Scientist: The target is a bacteriophage head-tail adaptor from Eubacteriales.

Its sequence is: MDRSEIAVLIGKTYKEDAIGQRIASETKREVFCSIGSISGSEKLEAGRNGITAEYKLSMFQPDYQGEEIVEIAGRRYAVYRTYQARNDTMELYLEVKAGA

The starting minibinder is: NANMLRFLQRQLLKLKRKKPELLEDIRKFMREFQKIVEGMSAREIIKASEKEMEPYFPKEIQRELIRKMEAEAQ

Co-folded model of the target and the binder:
Amino acid sequence: MDRSEIAVLIGKTYKEDAIGQRIASETKREVFCSIGSISGSEKLEAGRNGITAEYKLSMFQPDYQGEEIVEIAGRRYAVYRTYQARNDTMELYLEVKAGA
Amino acid sequence: NANMLRFLQRQLLKLKRKKPELLEDIRKFMREFQKIVEGMSAREIIKASEKEMEPYFPKEIQRELIRKMEAEAQ
Repeated sequence: MDRSEIAVLIGKTYKEDAIGQRIASETKREVFCSIGSISGSEKLEAGRNGITAEYKLSMFQPDYQGEEIVEIAGRRYAVYRTYQARNDTMELYLEVKAGA
Repeated sequence: NANMLRFLQRQLLKLKRKKPELLEDIRKFMREFQKIVEGMSAREIIKASEKEMEPYFPKEIQRELIRKMEAEAQ
């Protein structure tokens, strides 16, 4: 597995403002990963659920904190599925969102 | 082992934020280095890095990275 690519994992944290309302802030963490094509069968399955599957991202599983957005080369993708593979690998399945 | 390689990866990500012009050198280095150090111990990874970093990084950066790896292994 070649983990020479770098992606940004986008998470959220919440803080209260001066009037007690919750305000979301983004967190950004870079990770080494490999980025590859999604199999034809995965594309078909995602498509049946209205998902345009674009990339599969593989990273070191303990570094994943459940982020739902991934940025690759300045463009954001949503994580629609995860899979914990062998050898401490987390696979993130990434979709293109309309209006991005 | 995998822990030392992951430590180096974290240091390289910090380096990228400080010196973004090194991005391609970091990617090329990591592509080759992880193949070379497969199955090595932490000490062997440090030893290999002394040789394998030379084409990719200025010497002051090499020394700092190796110093950090040596400190992590203690």

Colleague: Every structure and binding effect we discuss is a computational prediction, not a measurement.

Scientist: What does E38D, in a loop of the binder, do?

Colleague: Predicted binding is essentially unchanged. Neither glutamate nor the shorter aspartate keeps a contact with the target, and the charge stays the same. The starting design remains the reference, meaning the best design so far, on which each candidate is built.

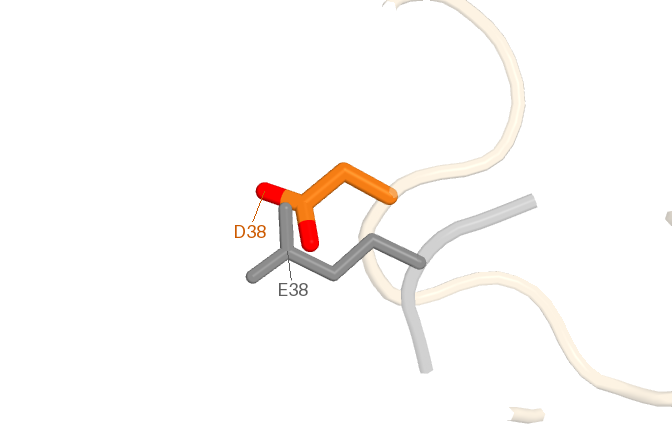
E38D is shown with the old side chain gray and the new one orange; target residues are blue in close-ups, but none is near enough to draw here. Here and below, any dashes link polar atoms that lie close in one sampled model; only those that persist from model to model count as bonds in the text.

Scientist: What about R27D, in helix 2?

Colleague: That candidate comes out far behind in the prediction, so R27 stays. The arginine forms a salt bridge with the target's E5. Aspartate would put one negative charge near another, a plausible cause, though the variant cannot be placed reliably on the target.

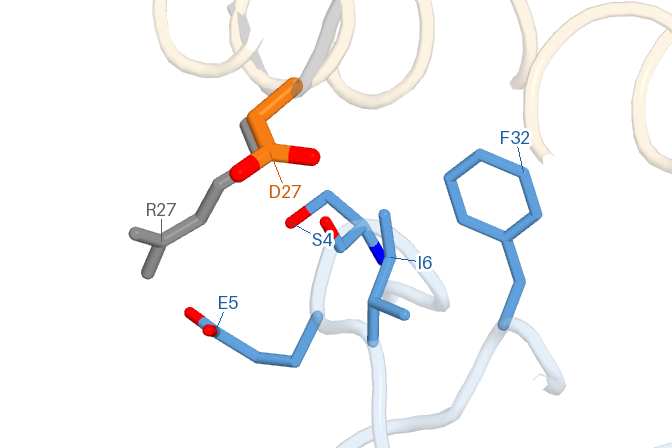
R27D is laid onto the earlier design's pose, beside target residues S4, E5, I6 and F32.

Scientist: And M30W, further along that helix?

Colleague: Predicted binding is weaker, and the substitution is dropped. The flexible methionine lies against the target's S4 and F32. With tryptophan the binding arrangement is uncertain, so I can only infer that its broad, rigid ring fits that space less well.

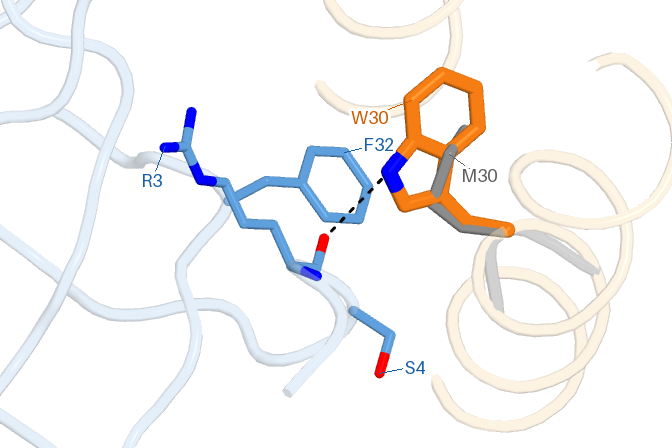
M30W is shown with target residues R3, S4 and F32.

Scientist: Suppose we combine A2Q, in the N-terminal loop, with K68L, in helix 4.

Colleague: The pair comes out ahead in the prediction and becomes the reference. Neither position has a persistent target contact before or after, although the binder's Q34 now also rests against the target's D2. The contacts do not really explain the gain, and neither substitution can be credited alone.

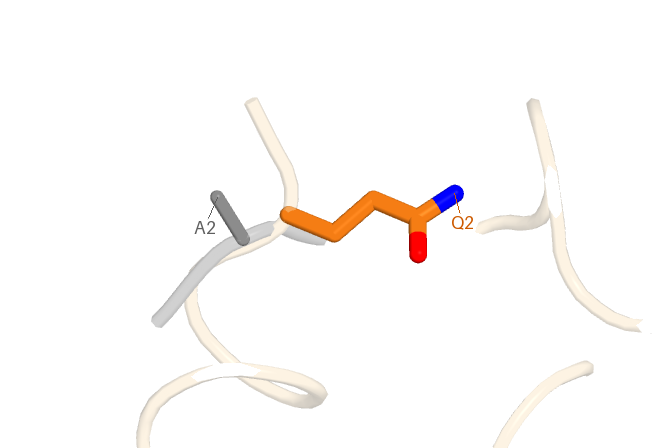
A2Q is shown with no target residue near enough to draw.

Scientist: With those two in place, how does K16S in helix 1 fare?

Colleague: Predicted binding is reduced, so K16 is kept. The lysine lies along the target's E30 and pairs with its charge. The variant has no dependable pose, but a short, neutral serine would be expected to lose both the reach and the attraction.

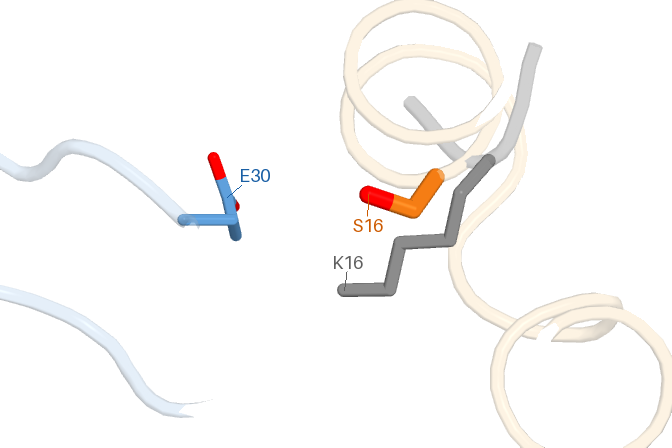
K16S is shown with target residue E30.

Scientist: What happens with L12P and L13I together, also in helix 1?

Colleague: Predicted binding is much weaker, and both leucines stay. They cover the target's F32, and L13 also meets its I6, E30 and V31. The new contacts are uncertain. Proline can break a helix, and isoleucine branches closer to the backbone than leucine, so either could disturb this packing.

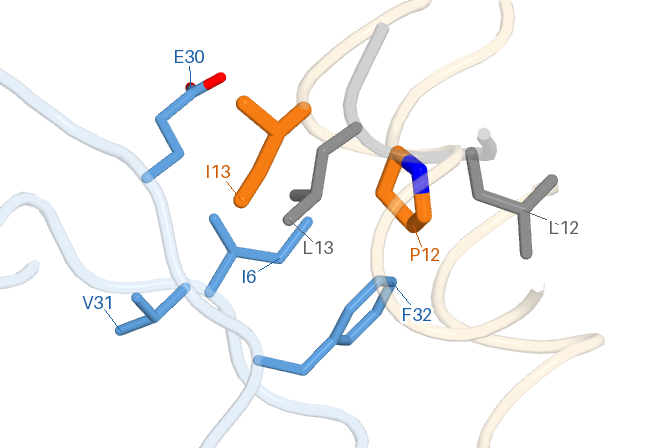
L12P and L13I are laid onto the earlier design's pose, with target residues I6, E30, V31 and F32.

Scientist: Back in helix 2, what does R31Y give?

Colleague: It falls behind the reference in the prediction and is set aside. In the reference, R31 only grazes the target's D2 and S4, whereas tyrosine settles against both, so more contact need not be better. Losing a positive charge near the acidic D2 may outweigh the added packing.

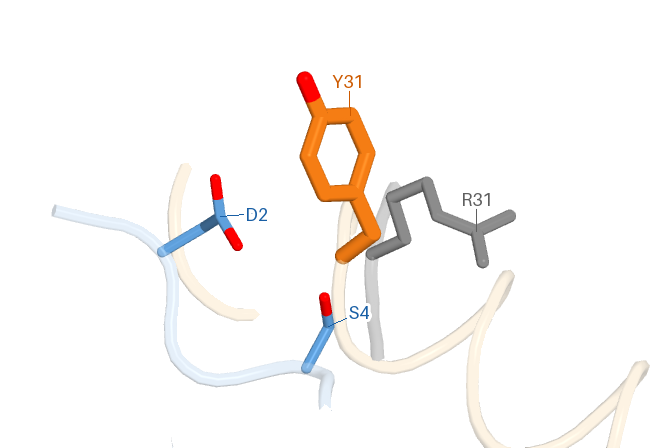
R31Y is shown with target residues D2 and S4.

Scientist: And K47A, in helix 3?

Colleague: The prediction puts it about level with the reference, which stays as it is. Neither lysine nor alanine engages the target consistently, suggesting that this side chain matters little to the interface.

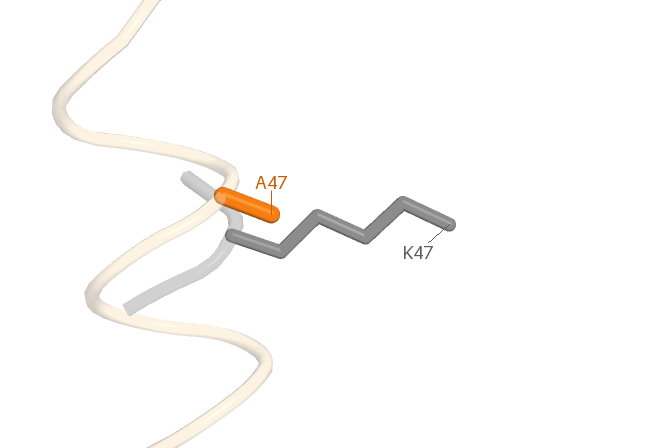
K47A is shown with no target residue within drawing range.

Scientist: How about N1H at the binder's N terminus, with R17V in helix 1?

Colleague: Predicted binding is reduced, and neither is adopted. Before and after, position 1 just brushes the target's D88 and position 17 its E30. Elsewhere, the binder's Q34 loses its packing against the target's D2. Removing a positive charge near E30 could contribute, but the two effects cannot be separated.

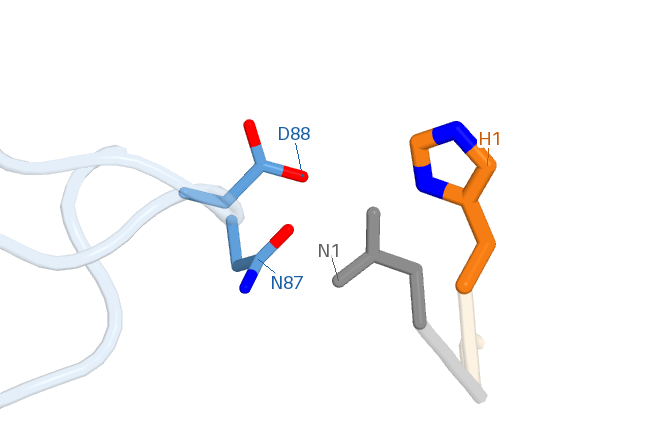
N1H is shown with target residues N87 and D88.

Scientist: What if N1Y is paired with L12N?

Colleague: This candidate lands far behind in the prediction, leaving the reference in place. The binder's N1 has only a glancing contact with the target's D88, while L12 sits against its F32. Putting polar asparagine beside that ring seems the likelier problem, but the variant's placement is unreliable and N1Y may share the blame.

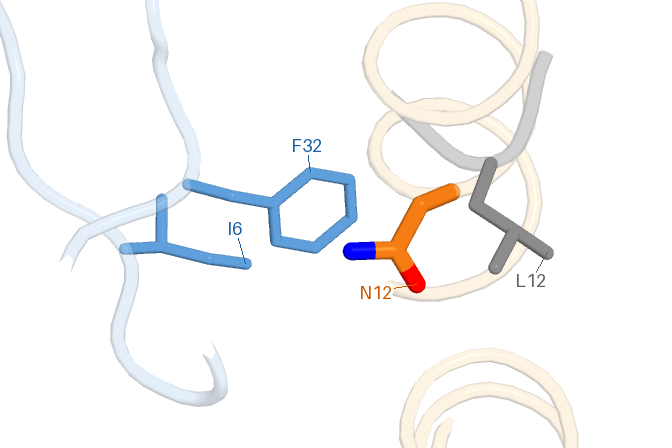
L12N is shown with target residues I6 and F32.

Scientist: What does Q34D do in helix 2?

Colleague: Predicted binding is much stronger, and D34 joins Q2 and L68 in the new reference. Like glutamine, aspartate rests against the target's D2 and hydrogen-bonds to the backbone of its R3. It also adds a salt bridge with R3, which plausibly drives the gain. Other contacts shift too: the binder's Q2 and L5 now meet the target's F60, and R6 meets its P62, while L13 loses touch with its V31.

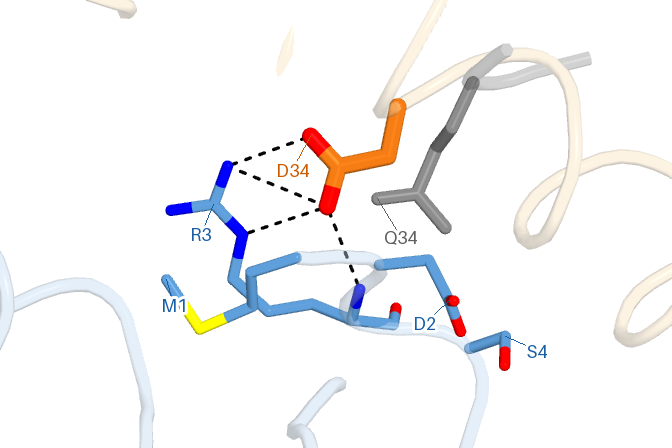
Q34D is shown with target residues M1, D2, R3 and S4.

Scientist: From that reference, what about R6I in helix 1?

Colleague: Predicted binding is greatly reduced, so R6 is retained. Isoleucine preserves the packing against the target's F60 and P62 but cannot make arginine's salt bridge with its D63. The binder's R10 pairs with D63 instead, apparently without making up the loss. Position 6 seems to need charge as well as packing.

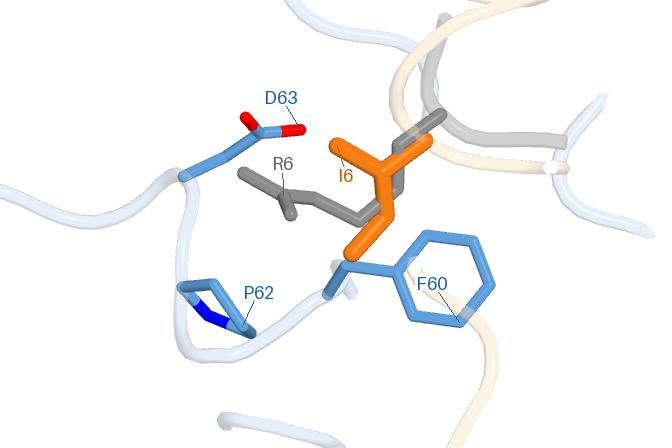
R6I is shown with target residues F60, P62 and D63.

Scientist: How does K35Y, in helix 2, compare?

Colleague: Predicted binding is about the same, and the reference stands. Lysine lies against the target's D2, while tyrosine only skims its M1. The lysine's contact therefore looks dispensable.

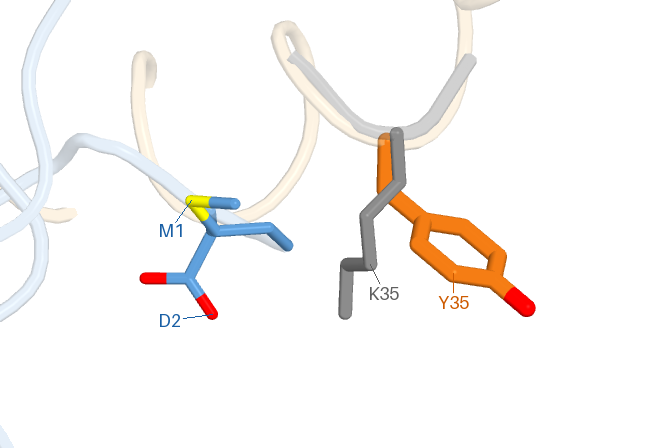
K35Y is shown with target residues M1 and D2.

Scientist: And reversing the charge there, with K35E?

Colleague: That also leaves predicted binding essentially unchanged, and K35 stays. Glutamate brings a negative charge close to the target's D2, where lysine had packed. One might expect a penalty, and the contacts do not explain its absence.

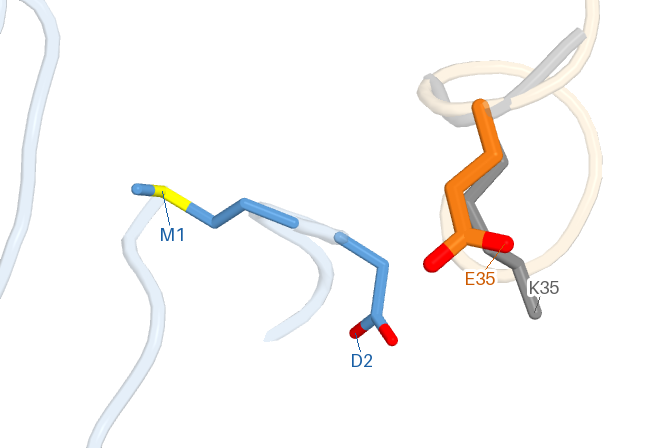
K35E is shown with target residues M1 and D2.

Scientist: What happens next door with D34Y?

Colleague: It comes out far behind in the prediction and is discarded. Tyrosine spreads over the target's M1, D2 and R3 and makes a hydrogen bond to R3, but the salt bridge is gone. Since glutamate also does much less well than aspartate, the negative charge appears to matter more here than contact area.

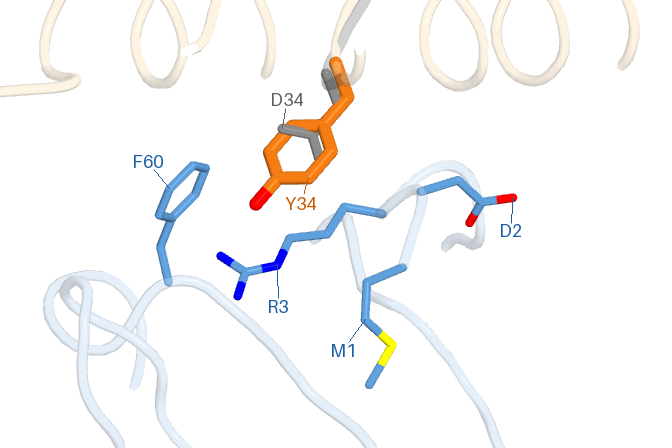
D34Y is shown with target residues M1, D2, R3 and F60.

Scientist: Take L13W in helix 1 together with D34V in helix 2.

Colleague: Predicted binding is far weaker, so neither is carried forward. There is no trustworthy pose to read new contacts from. Tryptophan may crowd the place where leucine meets the target's I6, E30 and F32, and valine cannot reproduce aspartate's charge pairing with its R3. Either or both could be responsible.

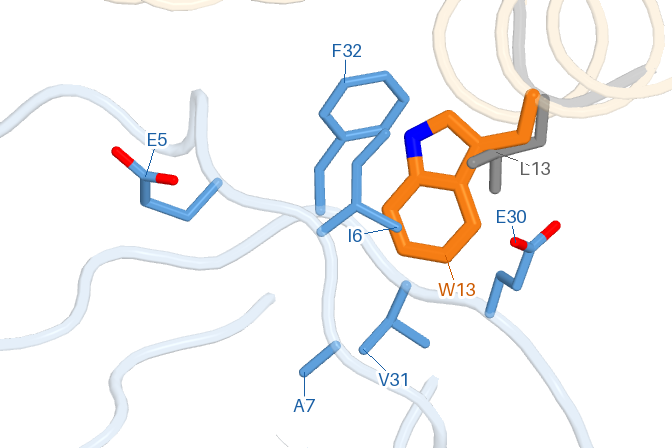
L13W is laid onto the earlier design's pose, among target residues including I6, E30, V31 and F32.

Scientist: What about M30R with K35M, both in helix 2?

Colleague: Predicted binding drops sharply, and the reference holds. The binder's M30 contacts the target's S4 and F32, and K35 its D2, but where the replacements sit is unclear. Because position 35 tolerates tyrosine and glutamate, I suspect the charged arginine beside F32, although M30R is not tested alone.

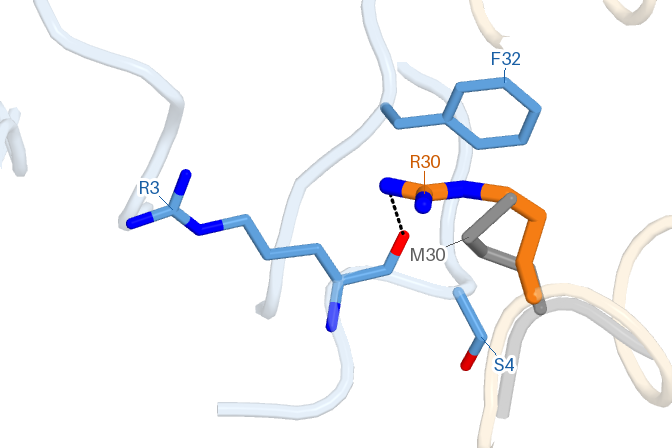
M30R is shown with target residues R3, S4 and F32.

Scientist: And N1D combined with L13S?

Colleague: The pair trails far behind in the prediction and is not kept. The binder's N1 hardly reaches the target's D88, whereas L13 nestles among its I6, E30 and F32. Small, polar serine would probably leave that patch poorly covered. That remains an inference, with the pose unresolved and two positions changed.

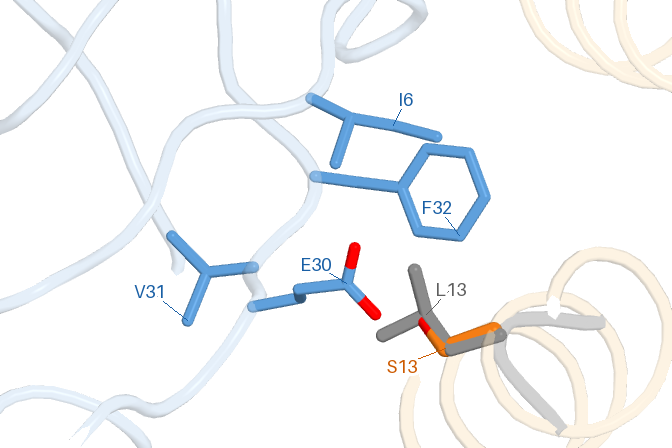
L13S is laid onto the earlier design's pose, with target residues I6, E30, V31 and F32.

Scientist: Which design is best overall?

Colleague: The one carrying A2Q, Q34D and K68L. Its predicted binding is much stronger than the starting design's, and its interface is modelled with confidence.

Its sequence is: NQNMLRFLQRQLLKLKRKKPELLEDIRKFMREFDKIVEGMSAREIIKASEKEMEPYFPKEIQRELIRLMEAEAQ

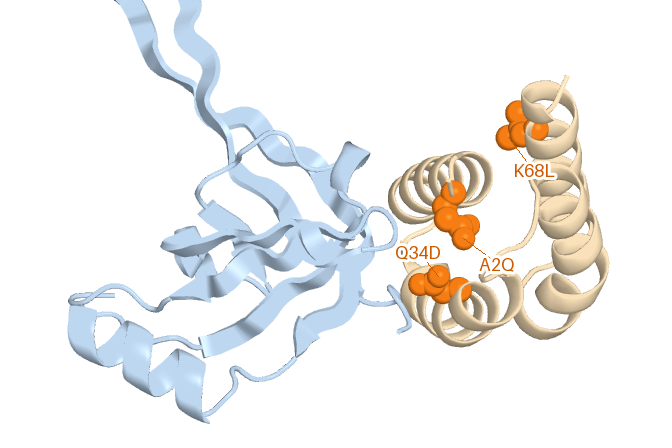
The whole final complex is shown with the target pale blue, the binder pale orange and the side chains that differ from the start as orange spheres.

Scientist: So what does this target want from a binder?

Colleague: The predictions favor two helices that cover the target's F32 with nonpolar side chains, here L12, L13, I26 and M30, assisted by Q9. A second patch, the target's F60, is met by the binder's Q2, L5, R6 and Q9.

Around that packing, they favor complementary charges. The clearest gain is aspartate at binder position 34, facing the target's R3. Long, positive side chains suit the target's acids: the binder's R6 pairs with D63, K16 and R17 with E30, and R27 with E5, though R17 is never changed alone. Arginine is also preferred to tyrosine at binder position 31, while positions 35, 38 and 47 tolerate the substitutions tried.

The predictions argue against removing or reversing those paired charges, even in exchange for more packing, and against tryptophan at position 30. Less certainly, since the evidence comes from paired substitutions, they disfavor proline, polar or charged residues, and altered side-chain shapes among the nonpolar residues covering the target's F32.